Biochemist: The target is a nitroreductase family protein from Bacillota.

Target sequence: SAKLLLVYLADCHKWYEAYKDIDLNPRQPELGDFLLAVDDALIASENAVIAAQSLGIGSCYIGDVMENREEISKLLHLPDYVFPAALLVFGYPTTQQQKRQKPQRANLKDIVFENSYHDMNAQEREAMLETFYNRKYNSSFAHEMNRSVKAYLKHYEKKDG

Starting binder: FFFFSIIVLASDDDSDEPLRRLLAIAANMDNEDLARMLEEIRRLREEEGMTQEEAIEEALERFGDDGSAATILER

Predicted starting complex, target first:
Amino acid sequence: SAKLLLVYLADCHKWYEAYKDIDLNPRQPELGDFLLAVDDALIASENAVIAAQSLGIGSCYIGDVMENREEISKLLHLPDYVFPAALLVFGYPTTQQQKRQKPQRANLKDIVFENSYHDMNAQEREAMLETFYNRKYNSSFAHEMNRSVKAYLKHYEKKDG
Amino acid sequence: FFFFSIIVLASDDDSDEPLRRLLAIAANMDNEDLARMLEEIRRLREEEGMTQEEAIEEALERFGDDGSAATILER
């Protein structure tokens, strides 16, 4: 069962306010600052995953944190320029969870390129998608991915707008 | 640059407090310091017979609450 939940936040607010406090007249955080903050938050969260694994503690990233951003922000009282980047749940795996087949990972040729980017052709892209879904490749996968991307972009349009 | 923050949401069970602190501060540790802390926890459990909670508490005391390795004395 779950023992801990950690919410990792992309946090541009605290540094922006600190710079204002000492009269540095900082510009407001922008998309690039947000992306760097998300990067920092996710890197930090992976350190916790690795530490937990060394102690025999399982972890799971909760996949809809960004889709529930507004509700999470209200619940946790997040100020402007603080965004939930990841939610980690930690606990001890059950015997059934230990026997469960792990999700299929990407083929290395699809994510590791030597020296320069390899721009796939249509056949390579189709094969990559079928590797993720086997015989279940269909519109369902495309709709799920598209919905997640649209939710992310909608969030940014509201902040920029 | 530390453009992140962590909110710890935990059960009311105080027995997990050392683990909560460890997992929260691991994010703020450089990789060499984290590796040393995790190895010390292993040593305390396997060579000195501590429980995992006891070993985590001892390691957190040596590394400080912010995860720095500023005052580790080797024995």
């Amino acid at each position: 069962s779950a023992k801990l939940l950690l919410v990792y936040l992309a946090d541009c607010h605290k540094w922006y306010e600190a710079y204002k406090d000492i009269d540095l007249n900082p510009r407001q955080p922008e998309l690039g600052d947000f992306l760097l903050a998300v990067d920092d938050a996710l890197i930090a969260s992976e350190n916790a995953v690795i530490a937990a694994q060394s102690l025999g503690i399982g972890s799971c990233y909760i996949g809809d944190v960004m889709e529930n951003r507004e509700e999470i922000s209200k619940l946790l009282h997040l100020p402007d320029y603080v965004f939930p980047a990841a939610l980690l749940v930690f606990g001890y795996p059950t015997t059934q969870q230990q026997k469960r087949q792990k999700p299929q990972r990407a083929n290395l040729k699809d994510i590791v390129f030597e020296n320069s980017y390899h721009d796939m052709n249509a056949q390579e892209r189709e094969a990559m998608l079928e590797t993720f879904y086997n015989r279940k490749y269909n519109s369902s996968f495309a709709h799920e991915m598209n919905r997640s991307v649209k939710a992310y972009l909608k969030h940014y349009e509201k902040k920029d707008g | 640059f530390f453009f992140f923050s962590i909110i710890v949401l935990a059960s009311d069970d105080d027995s997990d407090e050392p683990l909560r602190r460890l997992l929260a501060i691991a994010a703020n540790m450089d990789n060499e310091d984290l590796a040393r802390m995790l190895e010390e926890i292993r040593r305390l459990r396997e060579e000195e017979g501590m429980t995992q909670e006891e070993a985590i508490e001892e390691a957190l005391e040596r590394f400080g609450d912010d995860g720095s390795a500023a005052t580790i004395l080797e024995r």

Structural biologist: All structures and binding outcomes here are computed predictions, with no assay behind them.

Biochemist: The first trial is L9S+S11F+L19V. Binder Leu9 lies against target Leu5, Val7 and Leu76, Ser11 grazes target Lys3, and Leu19 meets target Leu4 and Ile57. What happens?

Structural biologist: By the model, binding is about as likely, so the starting design stays. Ser9 keeps only its backbone hydrogen bond and Val19 loses target Leu4, while Phe11 covers target Ala2 through Leu5. Gains may offset losses.

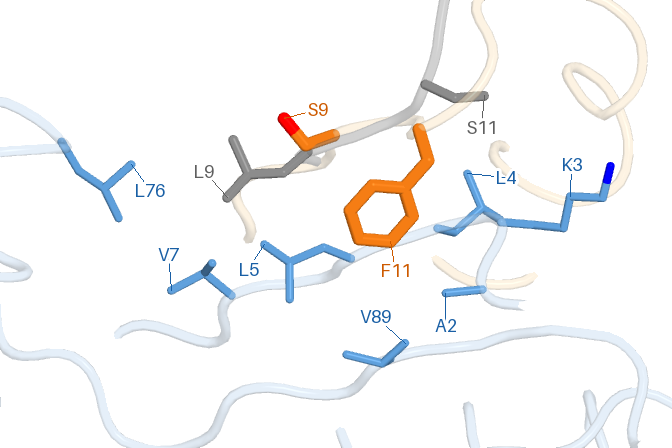
L9S and S11F near target Lys3, Leu5 and Leu76, with old side chains gray, new ones orange and target residues blue. Each close-up shows one of several predicted models, with close polar atoms joined by dashes; the text counts only contacts that most of the models share.

Biochemist: What about F2M+S5D+I56F? Binder Ser5 hydrogen-bonds to target Asp11 and Lys14, while Phe2 and Ile56 only skim the target.

Structural biologist: The model finds this less likely to bind. Met2 reaches target Trp15, and Phe56 target Leu55 and Ile57. Asp5 forms a salt bridge with target Lys14 but sits near Asp11, so repulsion may contribute.

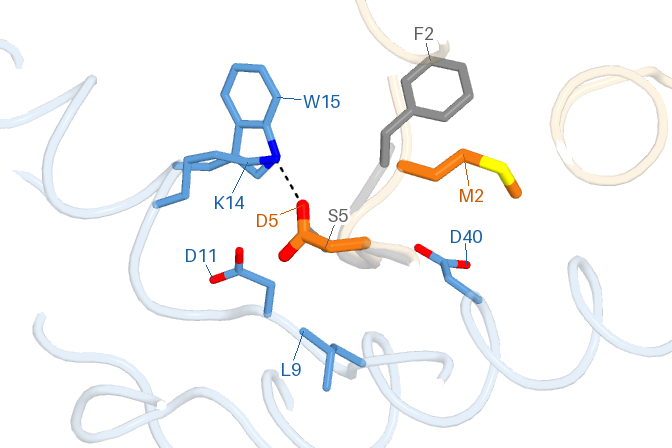
S5D and F2M beside target Asp11, Lys14 and Trp15.

Biochemist: And D16L+N31T? Binder Asp16 makes a salt bridge with target Lys3, and Asn31 brushes target Asn47.

Structural biologist: The pair is more likely to bind, by the model, and becomes the best design so far. Leu16 rests on target Ala2 and Leu4, while Thr31 makes no lasting contact. Nonpolar packing may outweigh an exposed salt bridge, though neither mutation is tried alone.

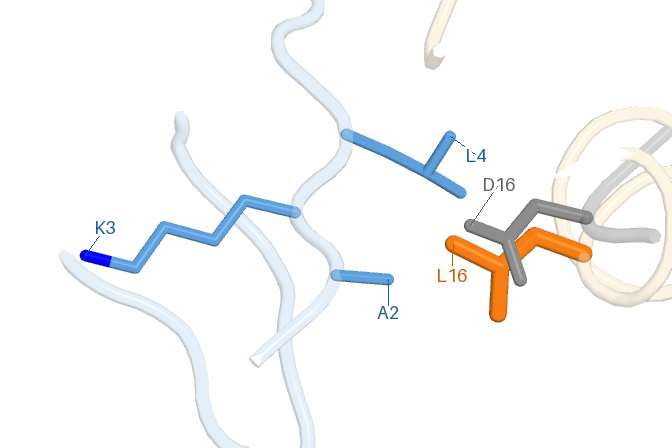
D16L beside target Ala2, Lys3 and Leu4.

Biochemist: From there, L16F+L38F? Binder Leu16 has those contacts, and Leu38 meets target Ala51.

Structural biologist: Predicted binding becomes far less likely. Phe16 reaches additional target residues, including Tyr92, and Phe38 keeps Ala51, but the binder's first helix loses target Ala44 and Ala52. One or both rings may unseat it.

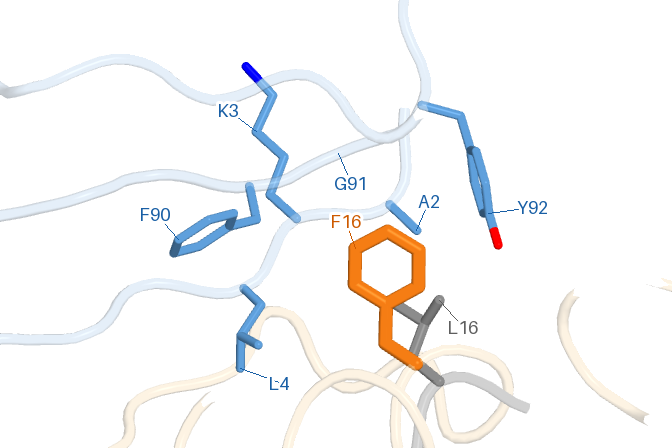
L16F near target Ala2, Leu4 and Tyr92.

Biochemist: How does F2N fare? Binder Phe2 hardly reaches target Lys14.

Structural biologist: The model sees little difference, so it is set aside. Asn2 makes a backbone hydrogen bond with target Trp15, and the ring seems dispensable.

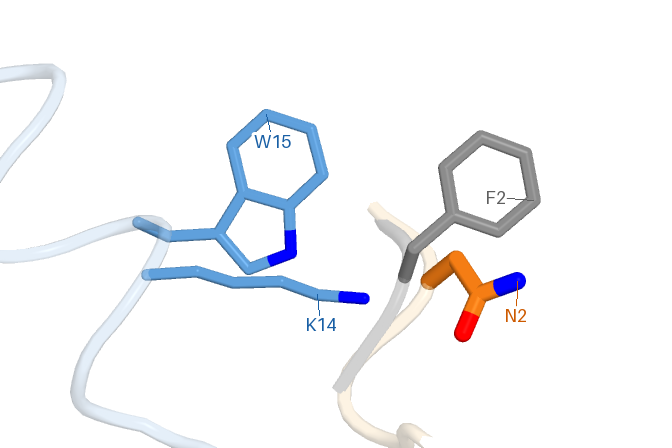
F2N near target Lys14 and Trp15.

Biochemist: Consider I6S+I7S, in the binder's strand. Ile6 contacts target Leu6 and Tyr8, while Ile7 pairs with the backbone of target Val7 and touches Leu9 and Leu76.

Structural biologist: That makes binding less likely, by the model. Ser6 now meets target Lys14, Asp40 and Ala41, and Ser7 target Leu9 and Asp11, the former partners of binder Phe4 and Ser5. The strand appears to slip by two residues, suggesting that the isoleucines hold its register.

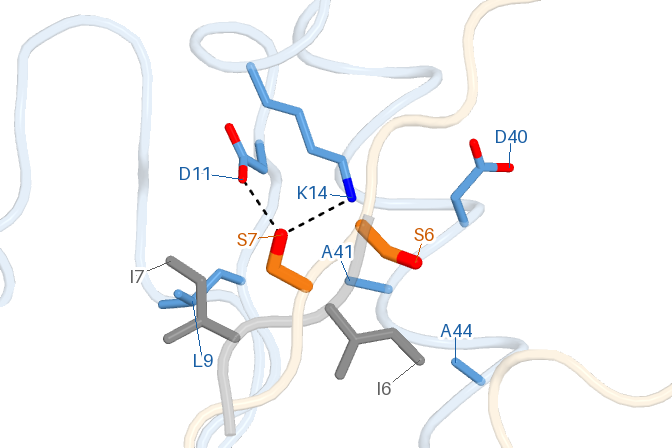
I6S and I7S near target Leu9, Asp11 and Asp40, with the old binder laid onto the new pose.

Biochemist: What does F3W do? Binder Phe3 shares a backbone hydrogen bond with target Asp11 and leans on Trp15, Ala37 and Asp40.

Structural biologist: Binding is roughly as likely in the model, and Phe3 stays. Trp3 keeps the backbone bond and trades target Asp40 for Asp33, so its extra bulk apparently adds little.

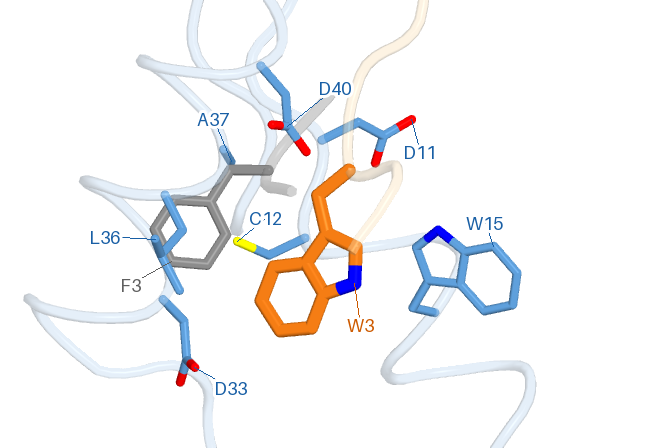
F3W among target Asp11, Trp15, Asp33 and Ala37.

Biochemist: And L23F+I56S? Binder Leu23 nestles against target Ala48, Ala52 and Phe90, while Ile56 grazes target Leu55.

Structural biologist: By the model, this is far less likely to bind. No reliable placement of the binder emerges, so contacts cannot explain it. Phe23 might be too large, or Ser56 might weaken the binder's fold.

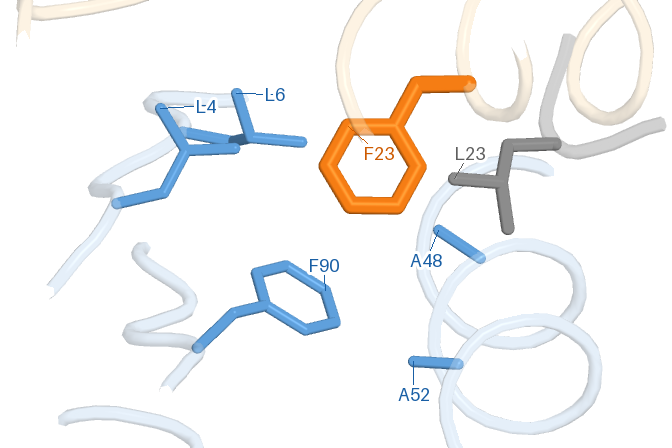
L23F with target Ala48, Ala52 and Phe90.

Biochemist: What about I56E alone, given how lightly binder Ile56 touches target Leu55?

Structural biologist: The predicted chance of binding drops. Glu56 just brushes target Tyr92, while binder Leu16 and Leu19 lose target Leu4. Ile56 may help position the binder's helices, despite offering little direct contact.

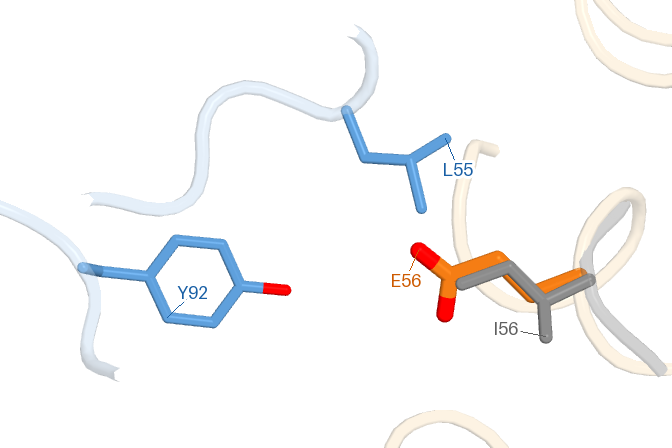
I56E near target Leu55 and Tyr92.

Biochemist: Take L19I+L23A. Binder Leu19 meets target Leu4 and Ile57, and Leu23 meets target Ala48, Ala52 and Phe90.

Structural biologist: The model rates it less likely to bind. Ile19 exchanges target Leu4 for Tyr92, and Ala23 makes only glancing contacts. Alanine probably leaves that hydrophobic patch underfilled, although Ile19 could share the blame.

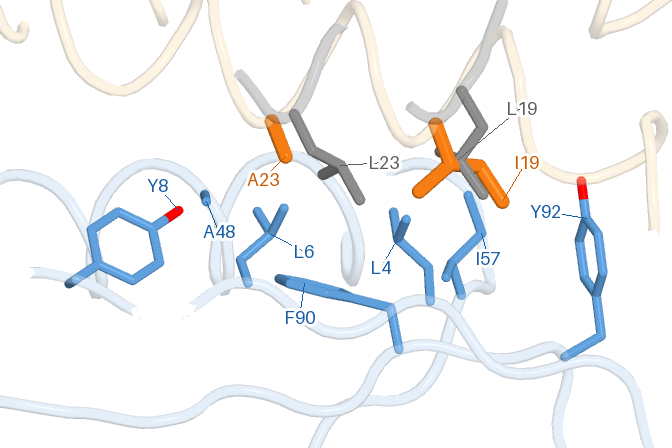
L19I and L23A near target Leu4, Ala48, Ile57 and Phe90.

Biochemist: How about F1L? Binder Phe1 scarcely contacts target Tyr19.

Structural biologist: The predicted likelihood hardly moves, and the mutation is dropped. Leu1 only grazes target Asp40, consistent with a loosely held terminus.

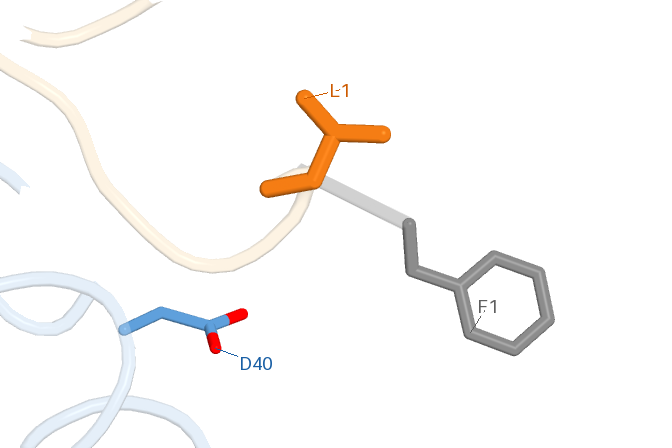
F1L near target Asp40, with the old binder laid onto the new pose.

Biochemist: And I7L+S11E+L19P? Binder Ile7 touches target Leu9 and Leu76, Ser11 skims target Lys3 and Leu4, and Leu19 meets target Leu4 and Ile57.

Structural biologist: Together they make binding less likely, by the model. Leu7 loses target Leu9, Pro19 loses target Leu4, and Glu11 gains a backbone bond with target Lys3. Proline may disturb the helix, and leucine generally favors strands less than isoleucine does.

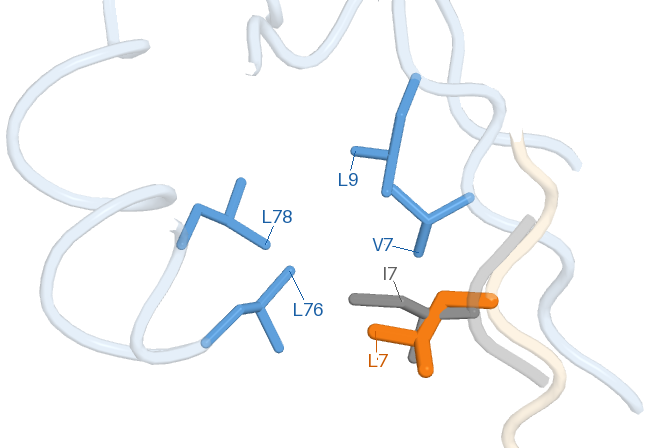
I7L beside target Val7, Leu9 and Leu76.

Biochemist: What follows from F3Y+S5W? Binder Phe3 bonds through its backbone to target Asp11 and leans on Trp15, while Ser5 hydrogen-bonds to target Leu9, Asp11 and Lys14.

Structural biologist: This design is less likely to bind in the model. Tyr3 is left with faint contacts, and Trp5 touches target Leu9 without those hydrogen bonds. Since position 3 tolerates tryptophan, crowding at position 5 is the likelier cause.

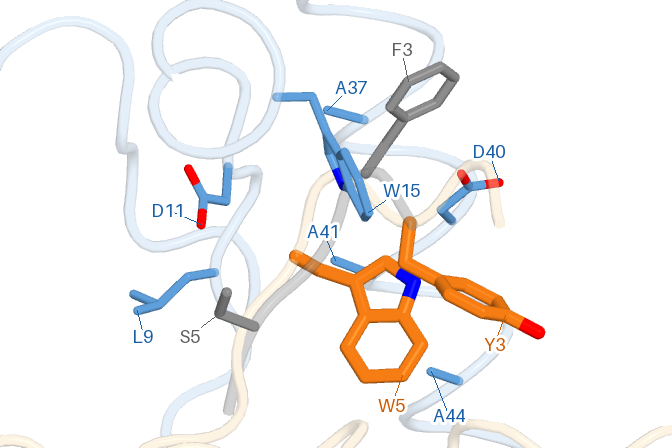
F3Y and S5W near target Leu9, Asp11 and Trp15.

Biochemist: What about A27S? Binder Ala27 sits against target Ala44.

Structural biologist: By the model, it is more likely to bind, making it the best design so far. Ser27 keeps target Ala44 and hydrogen-bonds to Tyr8. Its hydroxyl seems to supply a polar partner while adding little bulk.

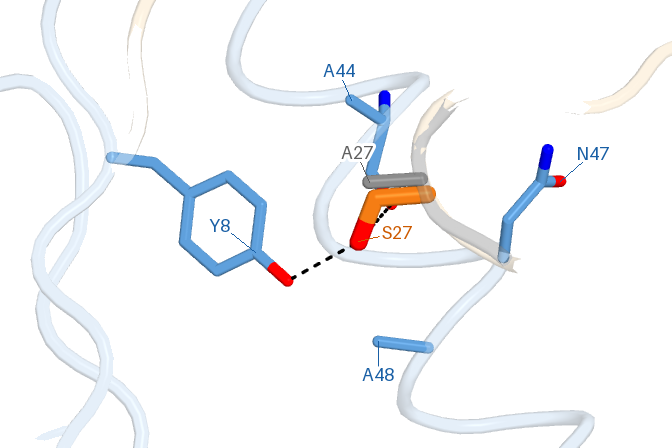
A27S beside target Tyr8 and Ala44.

Biochemist: And F2N on that background, where binder Phe2 makes a backbone hydrogen bond with target Trp15?

Structural biologist: The model finds binding about equally likely, so Phe2 remains. Asn2 makes the same bond, which evidently needs no ring.

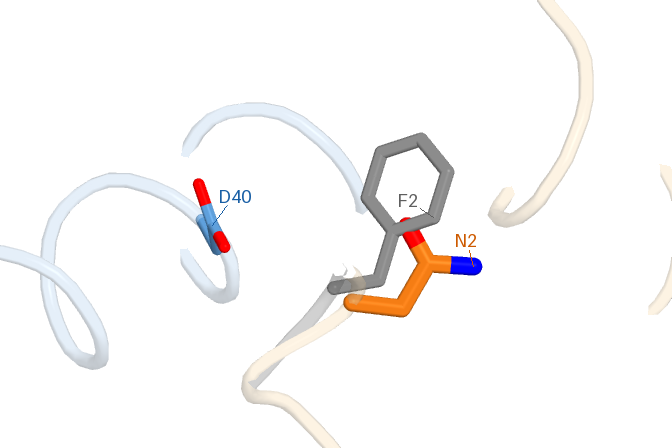
F2N near target Asp40, with the old binder laid onto the new pose.

Biochemist: Consider F3N+L16V+E61R. Binder Phe3 meets target Asp11, Trp15 and Ala37, Leu16 meets target Ala2 and Leu4, and Glu61 has no regular target partner.

Structural biologist: Predicted binding is essentially unchanged, and none is kept. Asn3 retains the backbone bond to target Asp11 and hydrogen-bonds to Trp15 and Asp40, perhaps compensating for Val16, which only brushes target Ala2. Arg61 finds no steady partner.

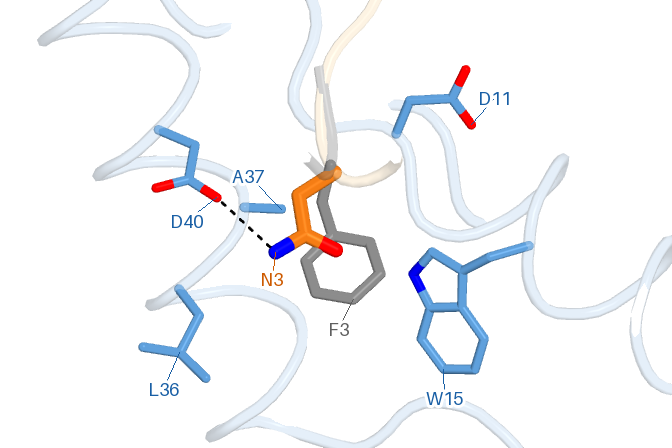
F3N among target Asp11, Trp15 and Asp40.

Biochemist: How does F1G+F2N+R20A fare? Binder Phe1 now lies on target Trp15, Phe2 has its backbone bond there, and Arg20 contacts target Leu4.

Structural biologist: It is more likely to bind, by the model, and is carried forward. Gly1 grazes target Asp40, Asn2 makes backbone bonds with target Trp15 and Asp40, and Ala20 keeps target Leu4. F2N alone changes little, so the gain may involve a freer terminus, alanine's snugger fit, or the combination.

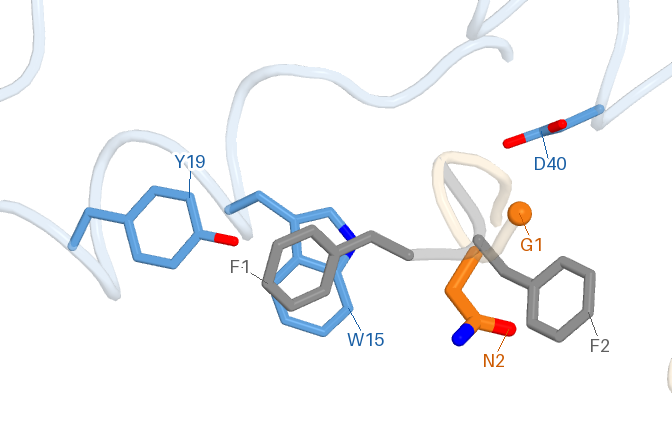
F1G and F2N near target Trp15, Tyr19 and Asp40.

Biochemist: Which design is best overall?

Structural biologist: That one, carrying F1G+F2N+D16L+R20A+A27S+N31T. The model is confident of its interface and finds it far more likely to bind than the start.

Final binder: GNFFSIIVLASDDDSLEPLARLLAIASNMDTEDLARMLEEIRRLREEEGMTQEEAIEEALERFGDDGSAATILER

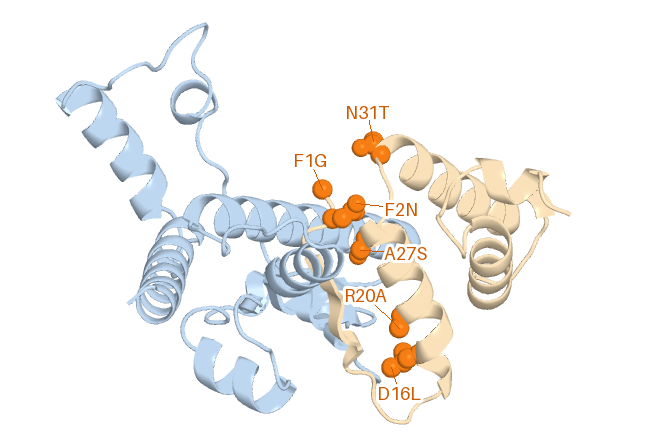
The final complex, with the target pale blue, the binder pale orange and side chains that differ from the start as orange spheres.

Biochemist: So what does this target want from a binder?

Structural biologist: The predictions favor a strand in which binder residues 3, 5, 7 and 9 pair with the backbone of target Asp11, Leu9, Val7 and Leu5. Binder Phe4 covers target Ala41 and Ala44, a small neutral serine at 5 bonds to target Asp11 and Lys14, and hydrophobic isoleucines at 6 and 7 seem to fix the register. Positions 1 to 3 are more forgiving.

On the binder's first helix, they favor leucines at 16 and 19 near target Ala2, Leu4 and Ile57, with alanine sufficient at 20. Leu23 suits target Ala48, Ala52 and Phe90, and Ser27 offers target Tyr8 a hydroxyl. Farther along, binder Leu34, Leu38 and Gln52 meet target Asn47, Ala51 and Leu55, respectively.

The predictions argue against glutamate at binder position 56 and serines at 6 and 7 together. With less certainty, because other mutations accompany them, they also disfavor aspartate or tryptophan at 5, proline at 19, alanine or phenylalanine at 23, and phenylalanines at 16 and 38 together.